The starting design is a 93-residue minibinder modelled against a phage head-tail adapter protein from Bacillus.

Target sequence: MKKISKLNRRLIFQKKNKVQDEELNWNEAYENVFETWGSIEGFSGSKSDTLVAGALGVKSPKKITIRYREDVAQDMRILHQTGSDEAGEPIYRTFDVMDYNDIENKKKQLEITCNEVGVNG

Starting binder: GPVEIKVTDEDLKDLKVNGSPTVTFIRDGDTLTITINNKTETIPMTVDEIVVTVKDGDTEKTVRENLKKNKTLIIGIPRLEDGTIEAVKETIQ

A model of the two together, with the target as the first chain:
């Protein structure tokens, strides 16, 4: 049984915005939308996990589970701070949201299928 | 003895915005910075053990950690649908 008690990773959910700089160029910026507790797991290798990853076309699939909420969107990015560099700046694992599902339609947990950025495999 | 921190109902009253209140403890050498909602306080921390007691009405939860220098401890106190508090923690390098 996936353990709800293992929702012990602090996650930052961001959305992408376009911002115009002083030279009138449009750039992408991410805004924090909310933070919540969740879990981060790799895909197991089960047939169903393999079919989901293949259908979504993700190269580095991860499952992130959080308590149910309605403000998750597919264009979001998720950060999990794993440390700090020598200058004291945060080091993040970064996940692009690909899809999400209300587990068993019970409005208790949301399972989010992500592609982890910067990881090959 | 350990550094003892109490988080009270008064400290928590405004943390319900965005649905997942936290208290963050950042140890930088021999100092500890405590952030509760946008408020910070810095105290000395020369020993590694920290004991955090979170009180919400009649409910009290205690988190004990060995928070070494230059690590961050995040404690969450989400309120579940039945009104109970669940204490959650993560330590970051």
């Amino acid at each position: 049984m996936k353990k709800i008690s293992k929702l012990n990773r602090r996650l930052i959910f961001q959305k992408k915005n376009k911002v115009q700089d002083e030279e009138l160029n449009w750039n992408e910026a991410y805004e924090n939308v909310f933070e919540t507790w969740g879990s981060i797991e790799g895909f197991s290798g089960s047939k169903s996990d393999t079919l989901v990853a293949g259908a979504l076309g993700v190269k580095s699939p991860k499952k992130i589970t959080i308590r149910y909420r309605e403000d998750v969107a597919q264009d979001m990015r998720i950060l999990h701070q794993t440390g700090s560099d020598e200058a004291g700046e945060p080091i993040y694992r970064t996940f692009d949201v690909m899809d999400y599902n209300d587990i068993e339609n019970k409005k208790k947990q949301l399972e989010i299928t992500c592609n982890e950025v910067g990881v090959n495999g | 003895g350990p550094v003892e921190i109490k988080v009270t109902d008064e400290d928590l009253k405004d943390l319900k915005v965005n649905g997942s209140p936290t208290v963050t403890f950042i140890r930088d050498g021999d100092t500890l910075t405590i952030t509760i909602n946008n408020k910070t306080e810095t105290i000395p921390m020369t020993v590694d053990e920290i004991v955090v007691t979170v009180k919400d009405g009649d409910t009290e939860k205690t988190v004990r950690e060995n928070l070494k220098k230059n690590k961050t401890l995040i404690i969450g106190i989400p309120r579940l649908e039945d009104g109970t508090i669940e204490a959650v923690k993560e330590t970051i390098q």

All structures and changes in binding described here are computed, and none is measured in the lab.

The binder sits around the target's W37, which it touches with T22, I74, V88 and E90 from strands 2, 7 and 8. Binder E90 also forms a salt bridge with target R9, and binder E86 forms another with target R67. Near the end of the chain, I92 and Q93 meet the target strand running through Q81 to S84. Each candidate is made from, and compared with, the best design so far, called the template.

## Candidate 1: E81M

Judged against the template, the E81M variant's predicted hold on the target is looser. This loop glutamate has no steady target contact in the starting design, and the methionine variant cannot be placed reliably, so the contacts do not explain the loss. E81 stays.

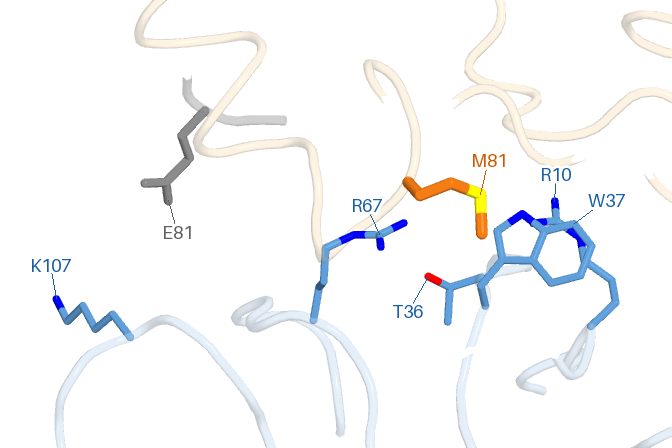
E81M laid onto the template's pose, with the old side chain gray, the new one orange, and target R10, T36, W37, R67 and K107 blue. In every panel, a dashed line is a polar contact in that particular model; some don't hold up in repeat predictions, and the text doesn't count them.

## Candidate 2: E90Y

Under E90Y, the binder's predicted affinity falls sharply. On strand 8, E90 lies against target R9 and W37, pairs with the charge of R9, and hydrogen-bonds to target H80 and the backbone of R10. The tyrosine variant has no dependable bound arrangement, probably because a bulky neutral ring cannot reproduce that polar network.

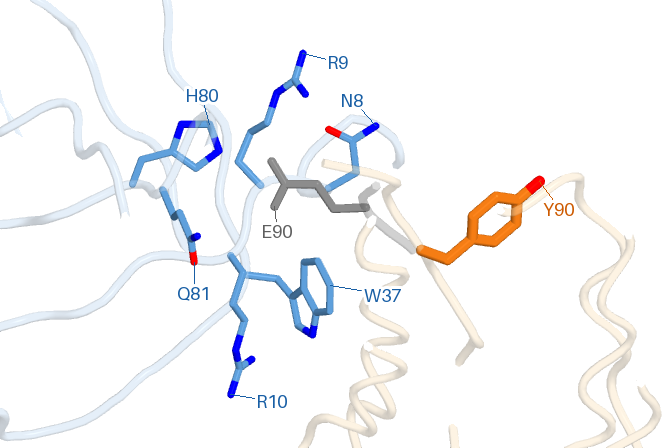
E90Y laid onto the template's pose, with target N8, R9, R10, W37, H80 and Q81.

## Candidate 3: V17I

In models of the complex, the V17I variant binds more favorably than the template. Neither residue makes steady contact with the target from this loop position. The extra methyl group may help the binder's own packing, though the contacts offer no explanation. V17I is carried forward.

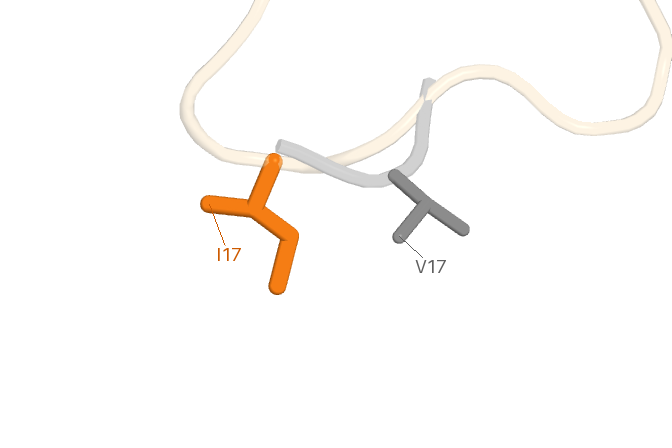
V17I, with the old binder laid onto the new pose and no target residue close enough to draw.

## Candidate 4: Q93Y

With Q93Y, the modelled hold on the target is about as firm as the template's. The terminal glutamine only grazes target G83 and S84, whereas the tyrosine makes a backbone-to-backbone hydrogen bond with S84. That bond needs no aromatic ring, and glutamine makes it in the starting design. Q93 stays.

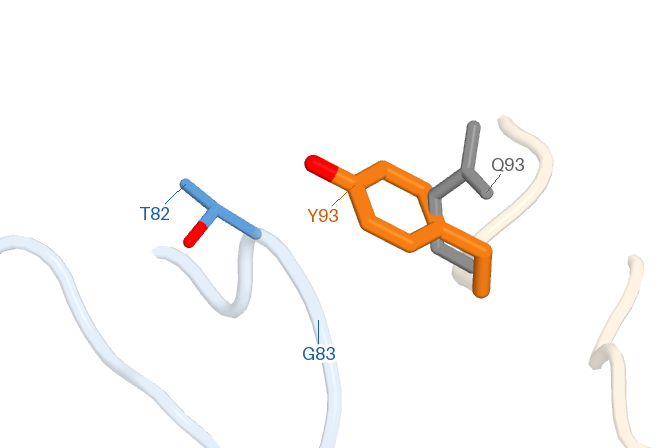
Q93Y beside target T82 and G83.

## Candidate 5: I92K

I92K sends the computed affinity steeply downward. The isoleucine on strand 8 rests against target Q81 and G83, and with lysine the binder's position becomes uncertain. Glycine leaves the target backbone accessible, a surface that plausibly suits a compact hydrophobic side chain better than a long, charged one.

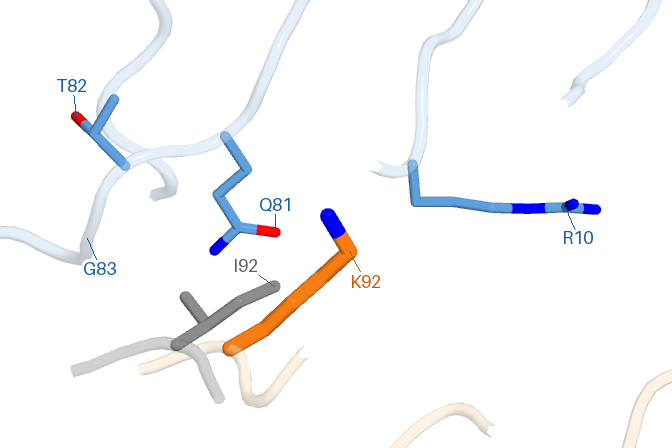
I92K with target R10, Q81, T82 and G83.

## Candidate 6: I75V

The I75V variant is predicted to bind more favorably than the template. Both residues merely brush target W37 from strand 7, but elsewhere binder S20 gains hydrogen bonds to target R10, including a backbone bond. The smaller side chain may let the binder settle differently. I75V joins V17I in the template.

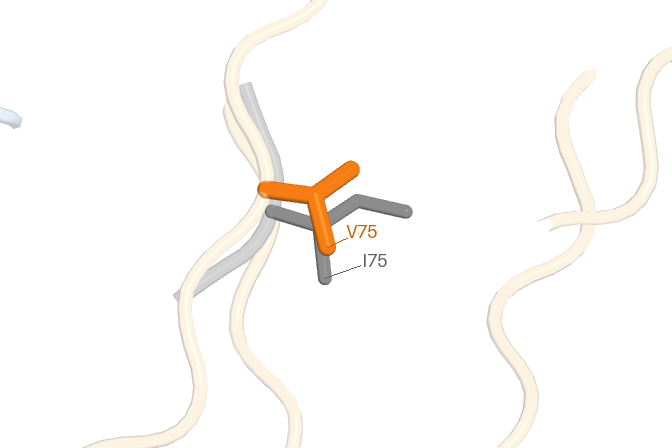
I75V, with no target residue close enough to draw.

## Candidate 7: I74F

Compared with the template, I74F leaves the expected hold essentially unchanged. Phenylalanine lies against target R10 and W37 from strand 7, as isoleucine does. Binder G19 gains a backbone hydrogen bond to target R67 and binder T22 gains a hydrogen bond to target W37, while binder S20 loses its bonds to target R10. These changes may cancel out, and I74 stays.

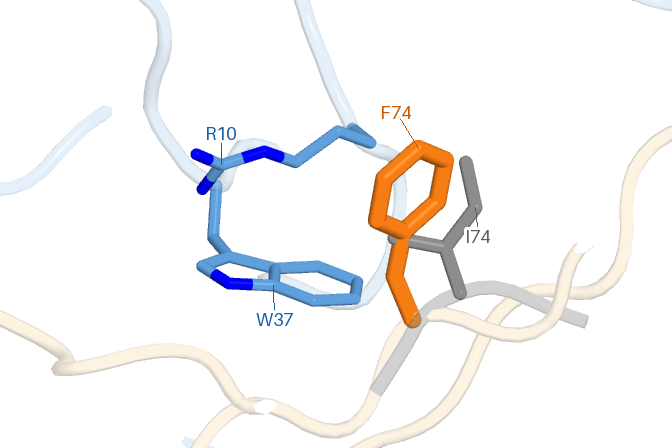
I74F beside target R10 and W37.

## Candidate 8: E86Q

Under E86Q, predicted affinity drops a long way. The loop glutamate forms a salt bridge with target R67, while glutamine instead leans on target I4. Because the side chains are nearly the same size, the lost negative charge is the likely cause.

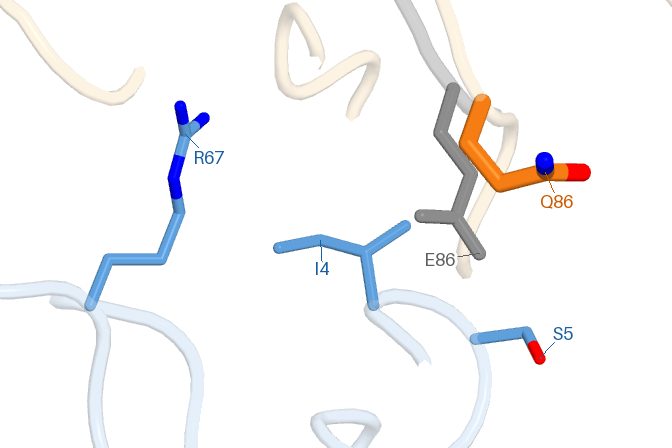
E86Q with target I4, S5 and R67.

## Candidate 9: R79L

In the computed complex, the R79L variant binds far less favorably than the template. The loop arginine makes only glancing contact with target R67, yet the leucine variant finds no reliable placement. So light a contact does not explain the loss, and an effect on the loop's shape is only a possibility.

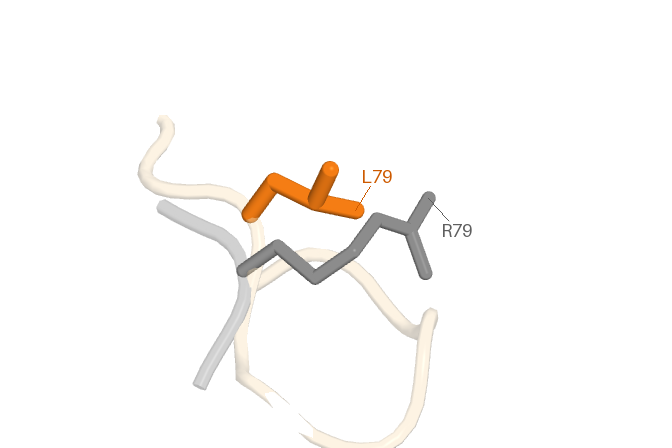
R79L laid onto the template's pose, with no target residue close enough to draw.

## Candidate 10: E90Y

On the template carrying V17I/I75V, E90Y makes the predicted hold much looser. Here the glutamate nestles against target R9 and H80, with its salt bridge and hydrogen bonds intact. Tyrosine again leaves the complex poorly defined, suggesting that the intervening substitutions have not eased the dependence on this site.

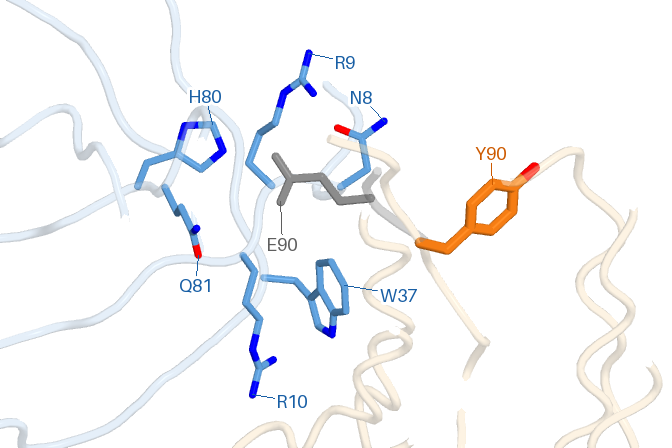
E90Y laid onto the current template's pose, with target N8, R9, R10, W37, H80 and Q81.

## Candidate 11: E90Q

With E90Q, the modelled affinity falls heavily, and no trustworthy bound structure emerges. Glutamine keeps roughly the shape of glutamate and can still hydrogen-bond, but it cannot form the salt bridge with target R9. Taken with tyrosine, this argues that the site needs the carboxylate, and that bulk alone is not the problem.

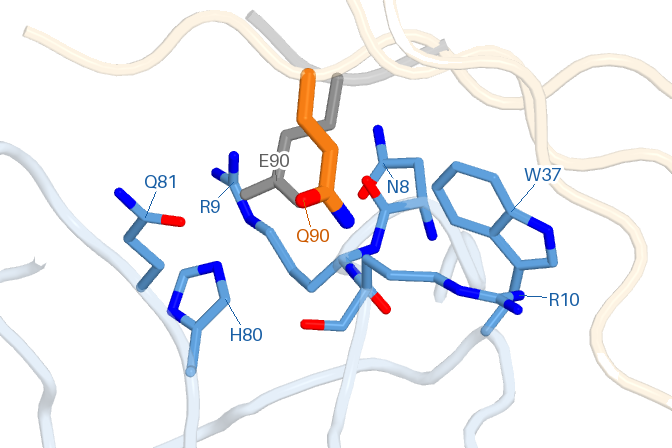
E90Q laid onto the template's pose, with target N8, R9, R10, W37, H80 and Q81.

## Candidate 12: S20W

Modelled with the target, the S20W variant binds more favorably than the template. The loop serine hydrogen-bonds to target R10 and W37, whereas tryptophan spreads across target I4, L7, W37 and R67. Binder T22 also gains a hydrogen bond to target W37. Covering this largely nonpolar patch appears to outweigh the serine's lost bonds, and S20W is carried forward.

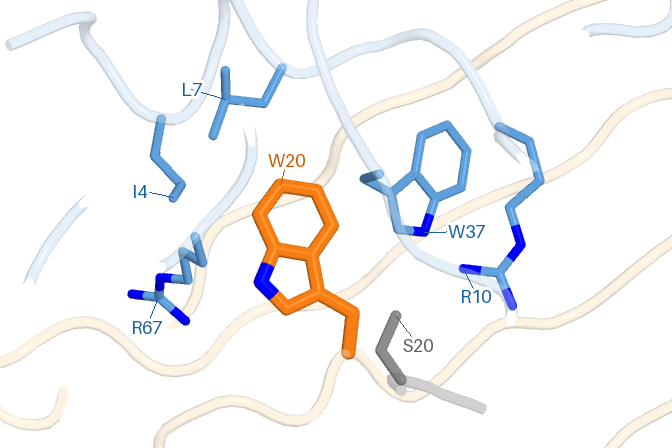
S20W with target I4, L7, R10, W37 and R67.

## Candidate 13: W20T

Against the new template, the W20T variant's computed hold is looser. Threonine still touches target W37 but gives up I4, L7 and R67, and new contacts from binder V88 to target S5 and N8 do not make up the difference. Like serine, it seems too small to span the patch. W20 stays.

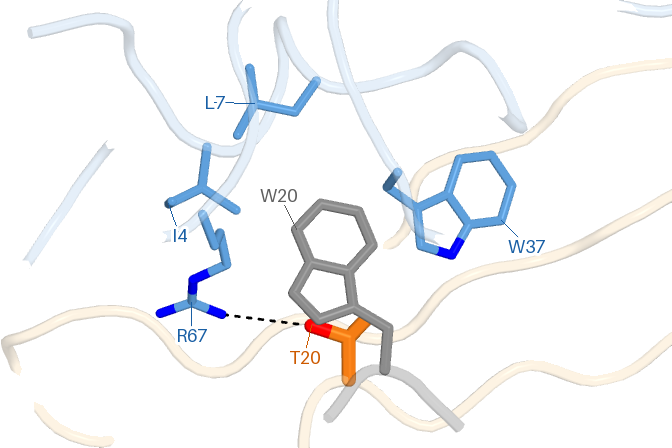
W20T with target I4, L7, W37 and R67.

## Candidate 14: V88L

Under V88L, the expected affinity declines steeply. Valine sits against target W37 from strand 8, and the leucine variant cannot be positioned with confidence. Leucine is longer and lacks the beta branching that favors strands, so it may crowd the tryptophan or unsettle the strand that also carries binder E90 and I92.

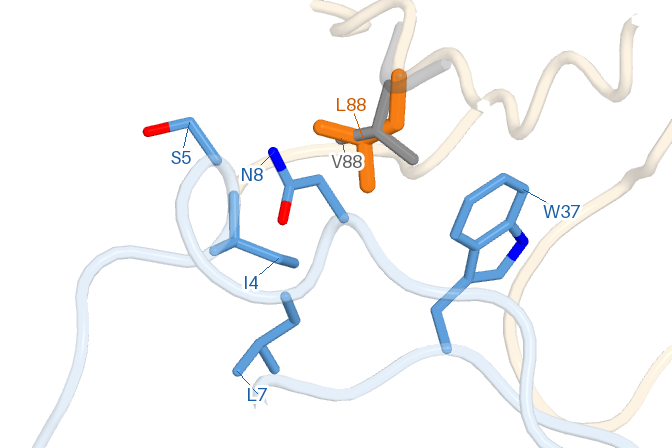
V88L with target I4, S5, L7, N8 and W37.

## Candidate 15: L80E

In the predicted complex, the L80E variant binds less favorably than the template. The loop leucine rests on target I4, whereas glutamate only skims I4 and R67. Binder Q93 also loses its backbone hydrogen bond with target S84. The acid apparently gives up a hydrophobic contact without gaining a salt bridge, and L80 stays.

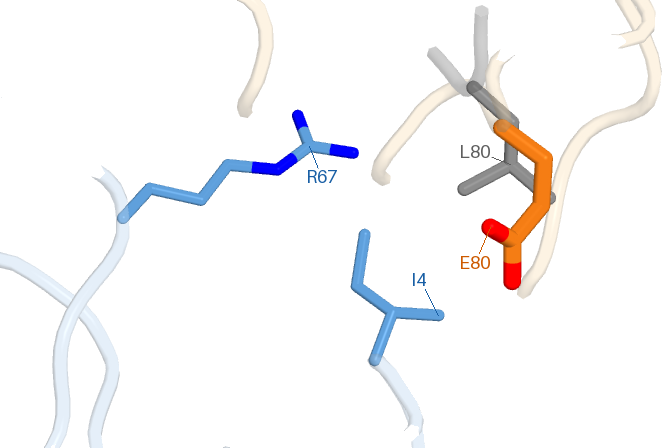
L80E beside target I4 and R67.

## Candidate 16: T22I

With T22I, the predicted hold is far looser than the template's. On strand 2, threonine lies against target R10 and hydrogen-bonds to target W37. Isoleucine keeps the branching but removes the hydroxyl and adds bulk. Either change could be responsible, and the variant's placement is too uncertain to say which.

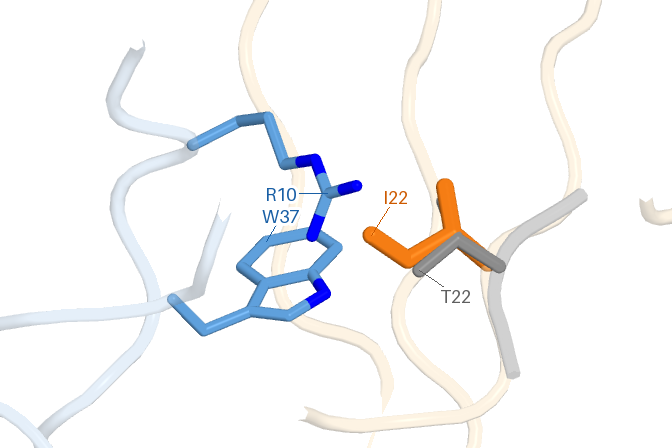
T22I laid onto the template's pose, with target R10 and W37.

## The final design and what the target wants

The best design of the series is candidate 12, carrying V17I/S20W/I75V. It is predicted to bind far better than the start, and its interface is modelled with confidence.

Final binder: GPVEIKVTDEDLKDLKINGWPTVTFIRDGDTLTITINNKTETIPMTVDEIVVTVKDGDTEKTVRENLKKNKTLIVGIPRLEDGTIEAVKETIQ

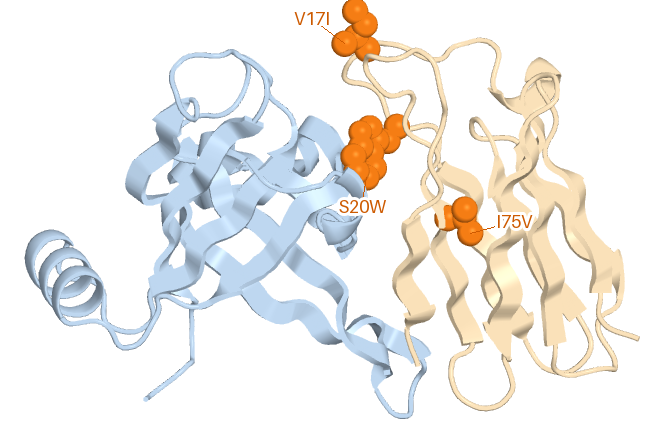
The whole final complex, with the target pale blue, the binder pale orange, and the side chains that differ from the start as orange spheres.

The predictions favor close packing on and around target W37. That means a large aromatic side chain at binder position 20, reaching target I4 and L7, with a small hydroxyl-bearing threonine at 22 and a compact valine at 88. Position 74 accepts isoleucine or phenylalanine. Hydrophobic residues are also preferred at binder 80, against target I4, and at 92, against target Q81 and G83. Binder I17 and V75 seem to help indirectly, while the backbone bond at 93 can form with glutamine or tyrosine.

The predictions also favor keeping the binder's charges at 79, 81, 86 and 90. E90 engages target R9, R10 and H80. E86 bridges to target R67 in earlier templates, although in the final model it lies against target I4. In that model, binder E81 pairs with target K108, and binder R79 makes a backbone hydrogen bond to target R67. The changes to avoid are neutralizing these residues, putting charge at 80 or 92, shrinking W20, and enlarging the side chains at 22 or 88.